Nanobody edits against a YqcC-like domain-containing protein from Paraglaciecola

Target sequence: MIMTRSHKEVEILILKLEQSLREAMLWSSFAPSVEALQSKLPFALDTMLFEQWLQFVFIPKMTEIVNTQGILPQNMHLLPMAEQCFGAADNQSAHMQVIKQIDLIFAIS

Starting nanobody, numbered sequentially along the chain: QVQLQESGGGLVQPGGSLRLSCAASGSVSSIALMGWYRQDPGKGRELVALIDILGRTDYAGSVKGRFTISRDNAKNTVYLEMSSLKPEDTAVYYCNAITPLNAFESDEFWGQGTQVTVSS

Structure prediction before any mutation:
């Protein structure tokens, strides 16, 4: 399968990401505070867990870009943060595989 | 804009120890994550260890308990203390750094690699 970057393919991957996080019991019922969402650190790592950043920052922003046909980001490197936060030895889980696929489609120039 | 310089590789007997260093230079003000990867000939690069800006660490299962990653943020340098080395640890070890550009995008930088050889 050729991994390419299009708004439709990104949409499919964000839906898979949400489902995989839910199946892994990593989807939260409680949103972070407004202040937490305005963190200046990478991945908001000072105010929230990485899975919360995925749920409340990454997925909503990517959904907005898809819905508006906006300019997609480049140079995404989510997998190292996922390995740090979820454990490097657990790279076969569904959510880790989806994160890897996201990085792959954003690596194609 | 970031350059990574590894050092500390070499030849060691099984059960021996080595310490790898990776010094970052250039536009280093906000490196979020650094790590060590290794590569055998004919294979892809394998994650060995990670350390983030808050000092949290993680390790590949094959090295957990034998390797320790640490960092000196003031020097933008990370270290990999390797002990109880085995022949299967033989590889080129690469330093990696992730530097955020904005909320979603980041740059990735690699060092040139340093050879570690464990042979009886």
């Amino acid at each position: 399968m050729i991994m390419t970057r299009s708004h439709k393919e990104v949409e499919i991957l964000i839906l898979k990401l949400e489902q995989s996080l839910r199946e892994a019991m990593l989807w939260s019922s409680f949103a972070p505070s407004v202040e937490a969402l305005q963190s200046k650190l990478p991945f908001a790592l000072d105010t929230m867990l990485f899975e919360q950043w995925l749920q409340f920052v990454f997925i909503p922003k990517m959904t907005e870009i898809v819905n508006t046909q906006g300019i997609l980001p480049q140079n995404m490197h989510l997998l190292p943060m996922a390995e740090q936060c979820f454990g490097a030895a657990d790279n076969q889980s569904a959510h880790m595989q989806v994160i890897k696929q996201i990085d792959l489609i954003f690596a194609i120039s | 804009q970031v350059q990574l310089q590894e050092s500390g590789g070499g030849l060691v007997q099984p059960g021996g120890s080595l310490r790898l260093s990776c010094a970052a230079s250039g536009s280093v003000s906000s490196i979020a994550l650094m790590g060590w990867y290794r590569q055998d000939p004919g294979k892809g690069r394998e994650l060995v260890a990670l350390i983030d800006i808050l000092g949290r660490t993680d390790y590949a299962g094959s090295v957990k308990g034998r390797f320790t990653i640490s960092r000196d943020n003031a020097k933008n340098t990370v270290y990999l203390e390797m002990s109880s080395l085995k022949p299967e640890d033989t590889a080129v070890y690469y330093c990696n750094a992730i530097t955020p550009l904005n909320a979603f995008e980041s740059d990735e930088f690699w060092g040139q690699g340093t050879q570690v050889t464990v042979s009886s």

Every structure and binding outcome described here was computed, not measured.

1. The first mutant, R56M with S106D, had lower predicted affinity than the starting design, which remained the incumbent. In CDR2, Arg56 had made a backbone hydrogen bond to target Gln84, while CDR3 Ser106 had hydrogen-bonded to target Asn75 and His77. The mutant could not be placed reliably, so neither edit could be singled out.

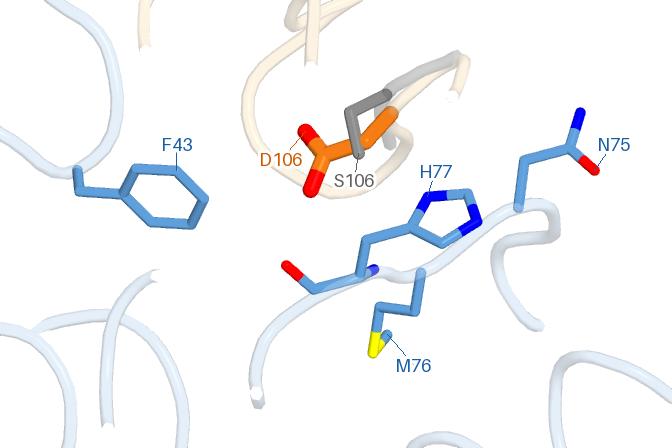
S106D overlaid on the earlier pose near target Asn75 and His77, with the old side chain gray, the new one orange and target residues blue. Here and below, any dashes link polar atoms that lie close in one sampled model; the text follows the consensus of the predictions, so the two can differ.

2. I53R with I98P lowered predicted affinity and left no dependable model of the complex. CDR2 Ile53 had rested on target Leu45, and CDR3 Ile98 on target His77 and Pro80. A charge beside leucine may have been unwelcome, as may proline's constraint on the CDR3 backbone.

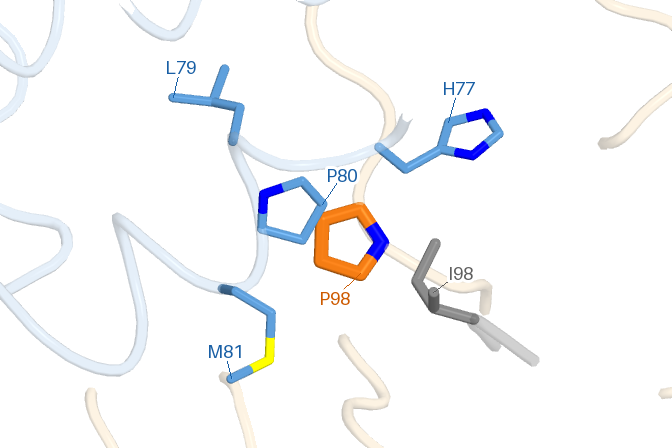
I98P overlaid on the earlier pose, with target His77, Leu79, Pro80 and Met81.

3. With I53L and S106T, predicted affinity was essentially unchanged, and the incumbent stayed. Leu53 reached target Leu41 and Pro42 as well as Leu45. Thr106, retaining a hydroxyl, kept serine's hydrogen bonds and added a bond to the backbone of target His77. These conservative edits seemed tolerated, but the extra contacts brought no evident gain.

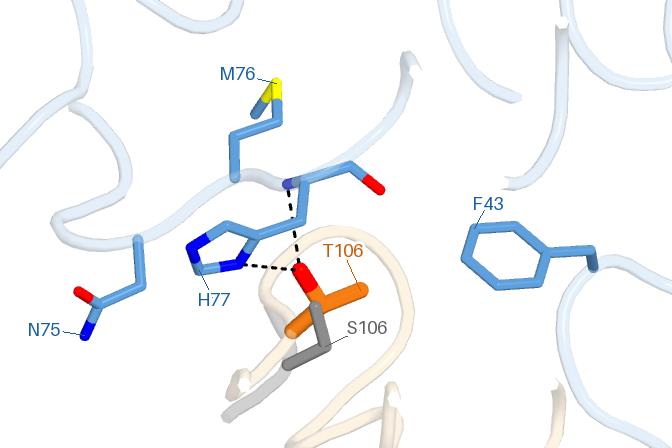
S106T beside target Phe43, Asn75, Met76 and His77.

4. Predicted affinity was lower for L50Y with D58E, both in CDR2. Leu50 had lain against target Glu83 and Gln84, and Asp58 against target Gln84, Gly87 and Ala88, hydrogen-bonding to the backbone of the last. Both replacements were larger, so crowding was plausible, though the pose was too uncertain to show it.

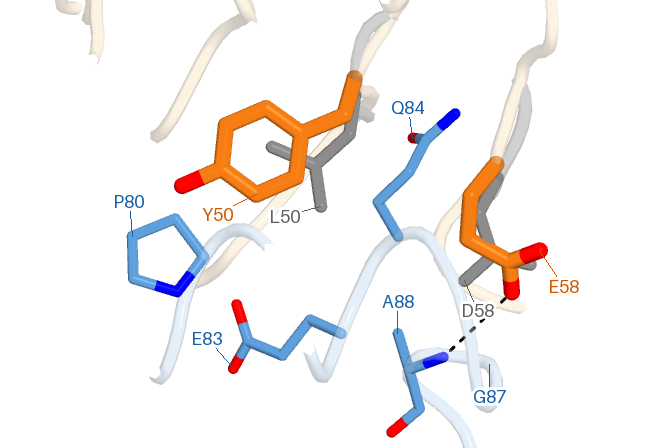
L50Y and D58E with target Pro80, Glu83, Gln84, Gly87 and Ala88.

5. L54G and D107E together gave lower predicted affinity and no trustworthy pose. Glycine removed the CDR2 side chain that had covered target Leu45, whereas CDR3 Asp107 had only grazed target Asn75 and His77. Lost hydrophobic packing was the likelier cause, but was not tested alone.

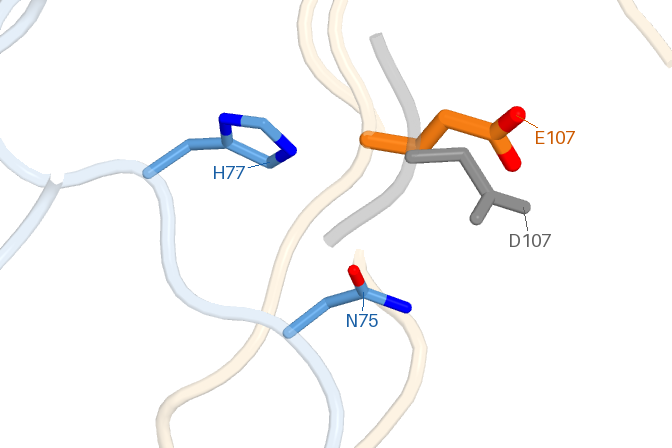
D107E beside target Asn75 and His77.

6. The mutant carrying I53D and S106G had lower predicted affinity, and its placement was unresolved. Aspartate put a charge where the binder's Ile53 had met target Leu45. Glycine removed the Ser106 hydroxyl and may have loosened the backbone that had paired with target Asn75.

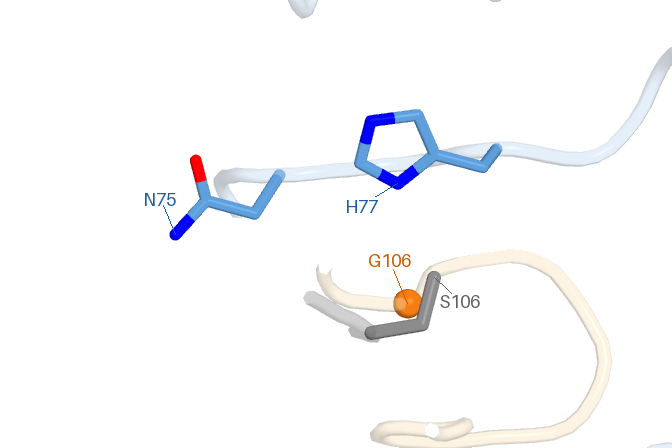
S106G overlaid on the earlier pose, with target Asn75 and His77.

7. Combining T57R with E105H lowered predicted affinity. CDR2 Thr57 had scarcely reached target Gln84, but CDR3 Glu105 had leaned on target Pro73 and Gln74 and hydrogen-bonded to the latter's backbone. Histidine might not have reproduced that arrangement, though no reliable model emerged to check.

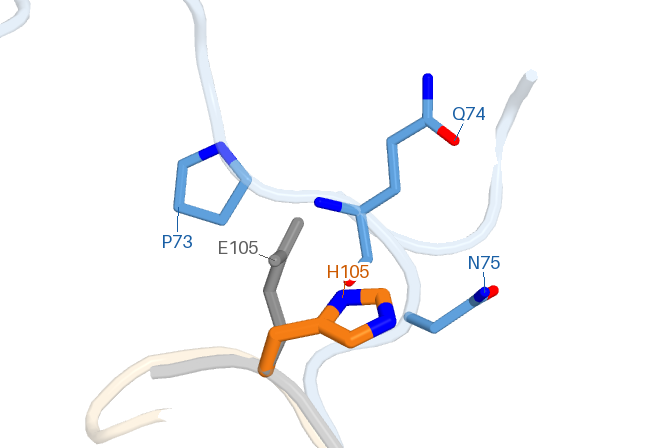
E105H near target Pro73, Gln74 and Asn75.

8. For D52W with I53L, predicted affinity was lower and the binding mode uncertain. Since the binder had tolerated Leu53 in the third mutant, suspicion fell on tryptophan, which replaced the small CDR2 Asp52, a hydrogen-bond partner of target Gln84, with a bulky ring system.

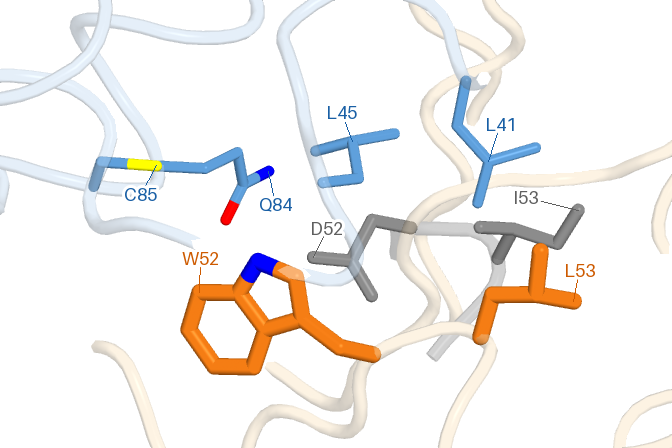
D52W and I53L with target Leu41, Leu45, Gln84 and Cys85.

9. A103P with S106G, both in CDR3, also came out lower in predicted affinity, without a credible pose. Ala103 had only brushed target Trp53, and Ser106 had bonded to target Asn75 and His77. Stiffening the loop at one point while freeing it at another could have disturbed those bonds.

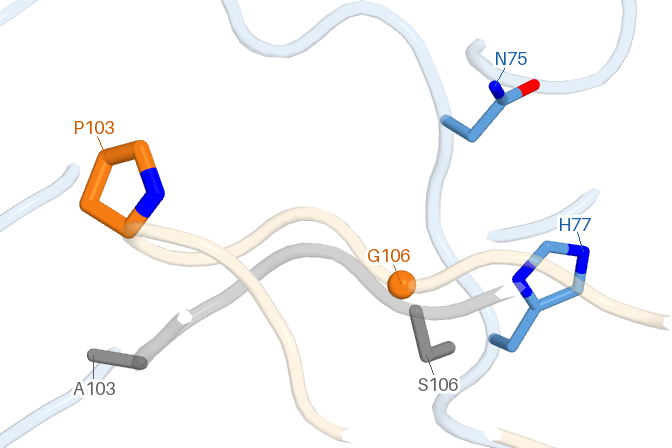
A103P and S106G with target Asn75 and His77.

10. D58S with E108R gave much higher predicted affinity, and this mutant became the incumbent. Ser58 gave up aspartate's contacts with target Gly87 and Ala88, but stayed against target Gln84 and now hydrogen-bonded to it. In CDR3, Arg108 lay on target His77 as glutamate had. Both edits removed negative charge, which may have suited a surface bearing Glu83, but their contributions could not be separated.

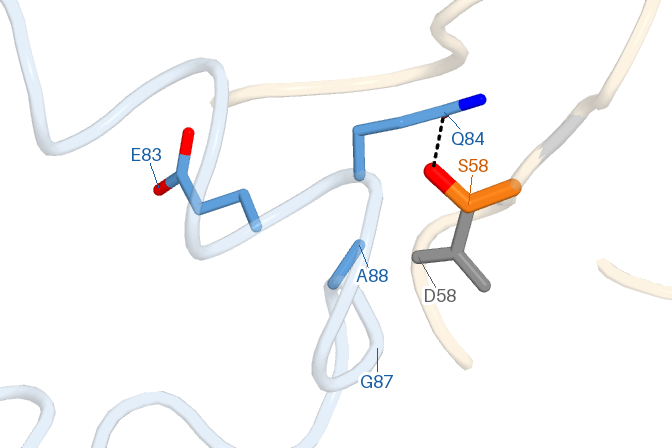
D58S near target Glu83, Gln84, Gly87 and Ala88.

11. Predicted affinity was higher again with the CDR3 edits P100Q and F104L, which were carried forward. Gln100 kept proline's contact with target Pro42, extended to Phe43 and hydrogen-bonded to that residue's backbone. Leu104 occupied the site phenylalanine had held in the incumbent, among target Phe58, Lys61, Met62 and Pro73. The binder's Ala32 also gained target Phe43, its Ala103 gained Lys61, and its Ser106 formed a backbone hydrogen bond with Met76, although its Ile98 lost His77. The loop seemed better seated, through either edit or both.

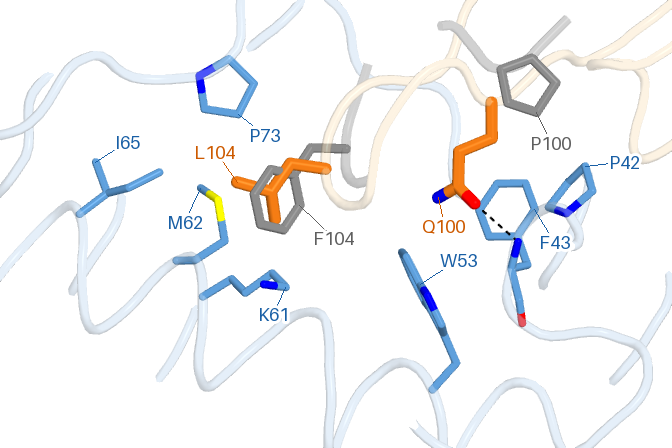
P100Q and F104L with target Pro42, Phe43, Trp53, Lys61, Met62 and Pro73.

12. I31L with R108F lowered predicted affinity, leaving the incumbent in place. In CDR1, either side chain at position 31 made only glancing contact with target Pro42. Phe108 touched target Pro80 as well as His77, but the binder's Ser106 lost its backbone bond to target Met76. That loss, or the loss of arginine's charge, may have outweighed the added packing.

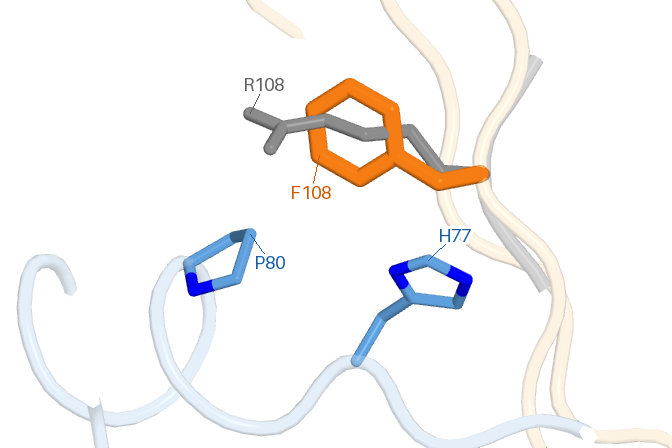
R108F beside target His77 and Pro80.

13. Predicted affinity was far lower for D52K with I53L. Lys52 still touched target Gln84 but lacked aspartate's hydrogen bond, while Leu53 met target Leu41 and Leu45 just as the incumbent's isoleucine did. The binder's framework Leu47 also came away from target Glu83. As with D52W, the evidence pointed to position 52, where a short hydrogen-bond acceptor seemed preferred.

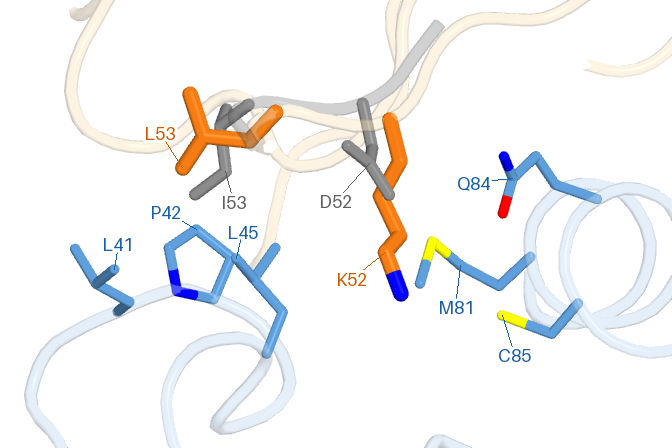
D52K and I53L with target Leu41, Leu45, Met81 and Gln84.

14. The CDR1 pair A32M and L33D gave much lower predicted affinity and no reliable complex. Ala32 had fitted against target Pro42 and Phe43, and Leu33 against target Pro80, Met81 and Gln84. Methionine may have been too large, and aspartate would have put a charge on a largely nonpolar patch.

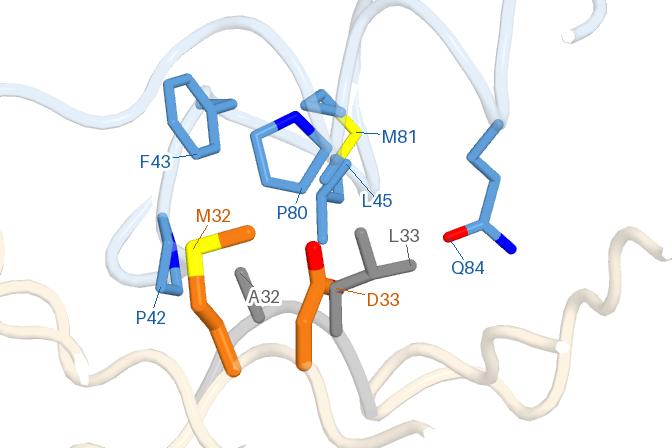
A32M and L33D with target Pro42, Phe43, Pro80, Met81 and Gln84.

15. With I98P and S106R, predicted affinity was far lower and the pose undetermined. The binder's Ile98 had rested on target Pro80, and its Ser106 had hydrogen-bonded along the backbone of target Asn75, Met76 and His77. Proline could have distorted CDR3, or arginine could have been too bulky for so close an approach.

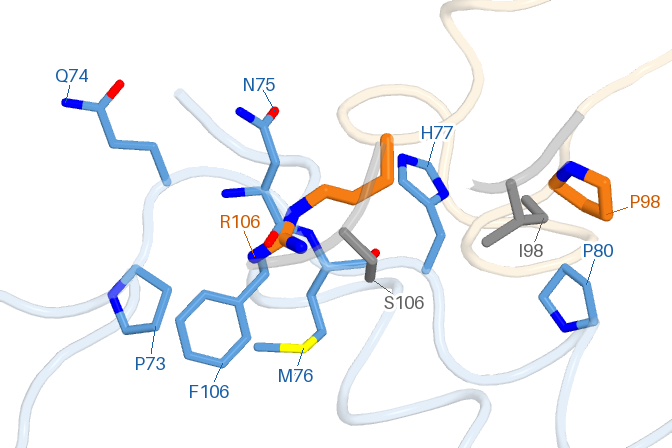
I98P and S106R overlaid on the earlier pose, with target Asn75, Met76, His77 and Pro80.

16. L101I with L104I raised predicted affinity, producing a new incumbent. The binder's Leu101 had made no lasting contact, whereas Ile101 lay against target Asn75. Ile104 kept target Phe58, Lys61 and Pro73 but lost Met62, and neighboring Glu105 gained a hydrogen bond to the backbone of target Asn75. Isoleucine's branching near the backbone may have steadied CDR3, though neither edit was tried alone.

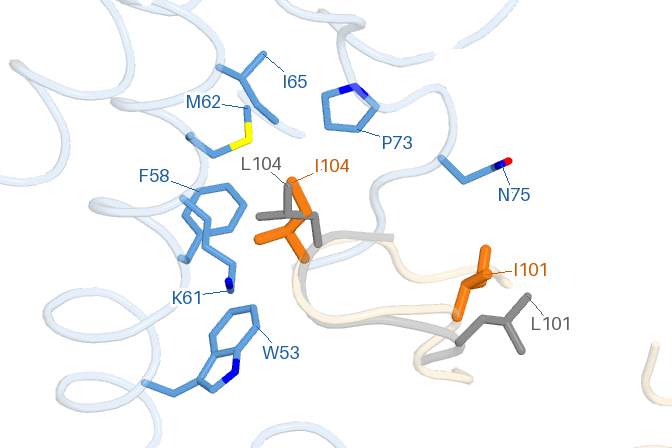
L101I and L104I with target Phe58, Lys61, Met62, Pro73 and Asn75.

17. I104W with E105M gave much lower predicted affinity and was not kept. Trp104 touched target Lys61 and Met62 but lost Phe58 and Pro73. Met105 stayed on target Pro73 without glutamate's hydrogen bonds to the backbone of Gln74 and Asn75. Although the binder's Asp107 gained a bond to target Asn75, its Ile101 and Ser106 lost their hold there, and its Ala103 left target Lys61. An oversized ring, the missing carboxylate or both probably displaced the loop.

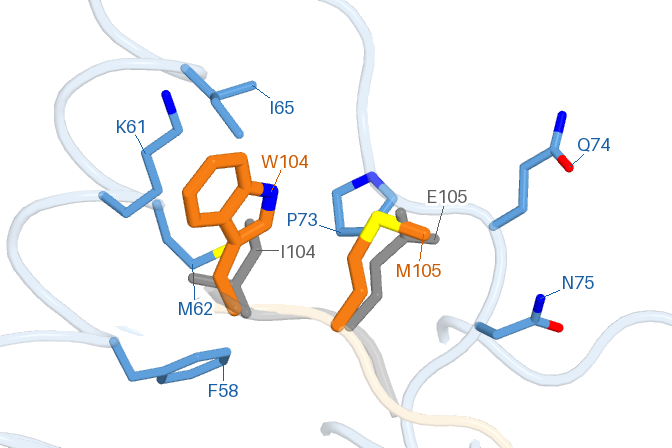
I104W and E105M with target Phe58, Lys61, Met62, Pro73, Gln74 and Asn75.

The best design overall was the sixteenth mutant, carrying D58S, P100Q, L101I, L104I and E108R. Its interface was modelled with confidence, and its predicted affinity was much higher than that of the starting nanobody.

Final sequence: QVQLQESGGGLVQPGGSLRLSCAASGSVSSIALMGWYRQDPGKGRELVALIDILGRTSYAGSVKGRFTISRDNAKNTVYLEMSSLKPEDTAVYYCNAITQINAIESDRFWGQGTQVTVSS

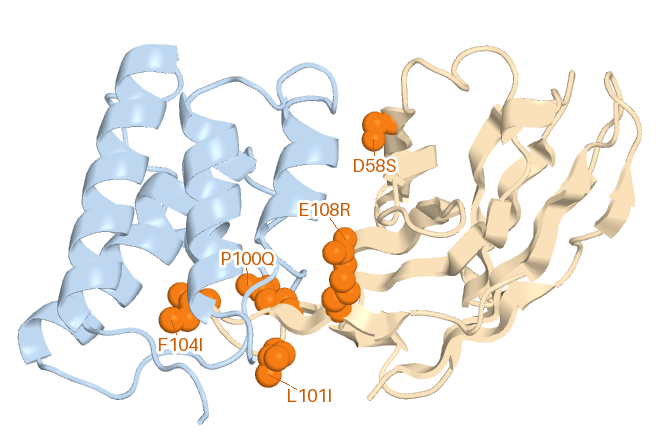
The final complex, with the target pale blue, the binder pale orange and side chains that differ from the start as orange spheres.

Because edits came in pairs, preferences at single positions remained inferences. In CDR3, the predictions favored a medium-sized aliphatic residue at 104 against target Phe58, Lys61 and Pro73. Next to it, they favored Glu105 and a small hydroxyl residue at 106, hydrogen-bonding along the target backbone from Gln74 to His77. Binder Gln100 suited target Pro42 and Phe43, while Ile101 suited target Asn75 and Arg108 suited target His77.

Around target Gln84, the predictions favored short polar side chains, namely binder Asp52 and Ser58. The best design also kept nonpolar packing, with its Ala32 on target Pro42 and Phe43, Leu33 and Ile98 on Pro80, Leu47 and Leu50 on Glu83, and Ile53 and Leu54 on Leu45. The binder changes to avoid, judging by the mutants with lower predicted affinity, were charge at 33 or 53, large residues at 52, proline at 98, tryptophan at 104, loss of glutamate at 105, and glycine or charge at 106.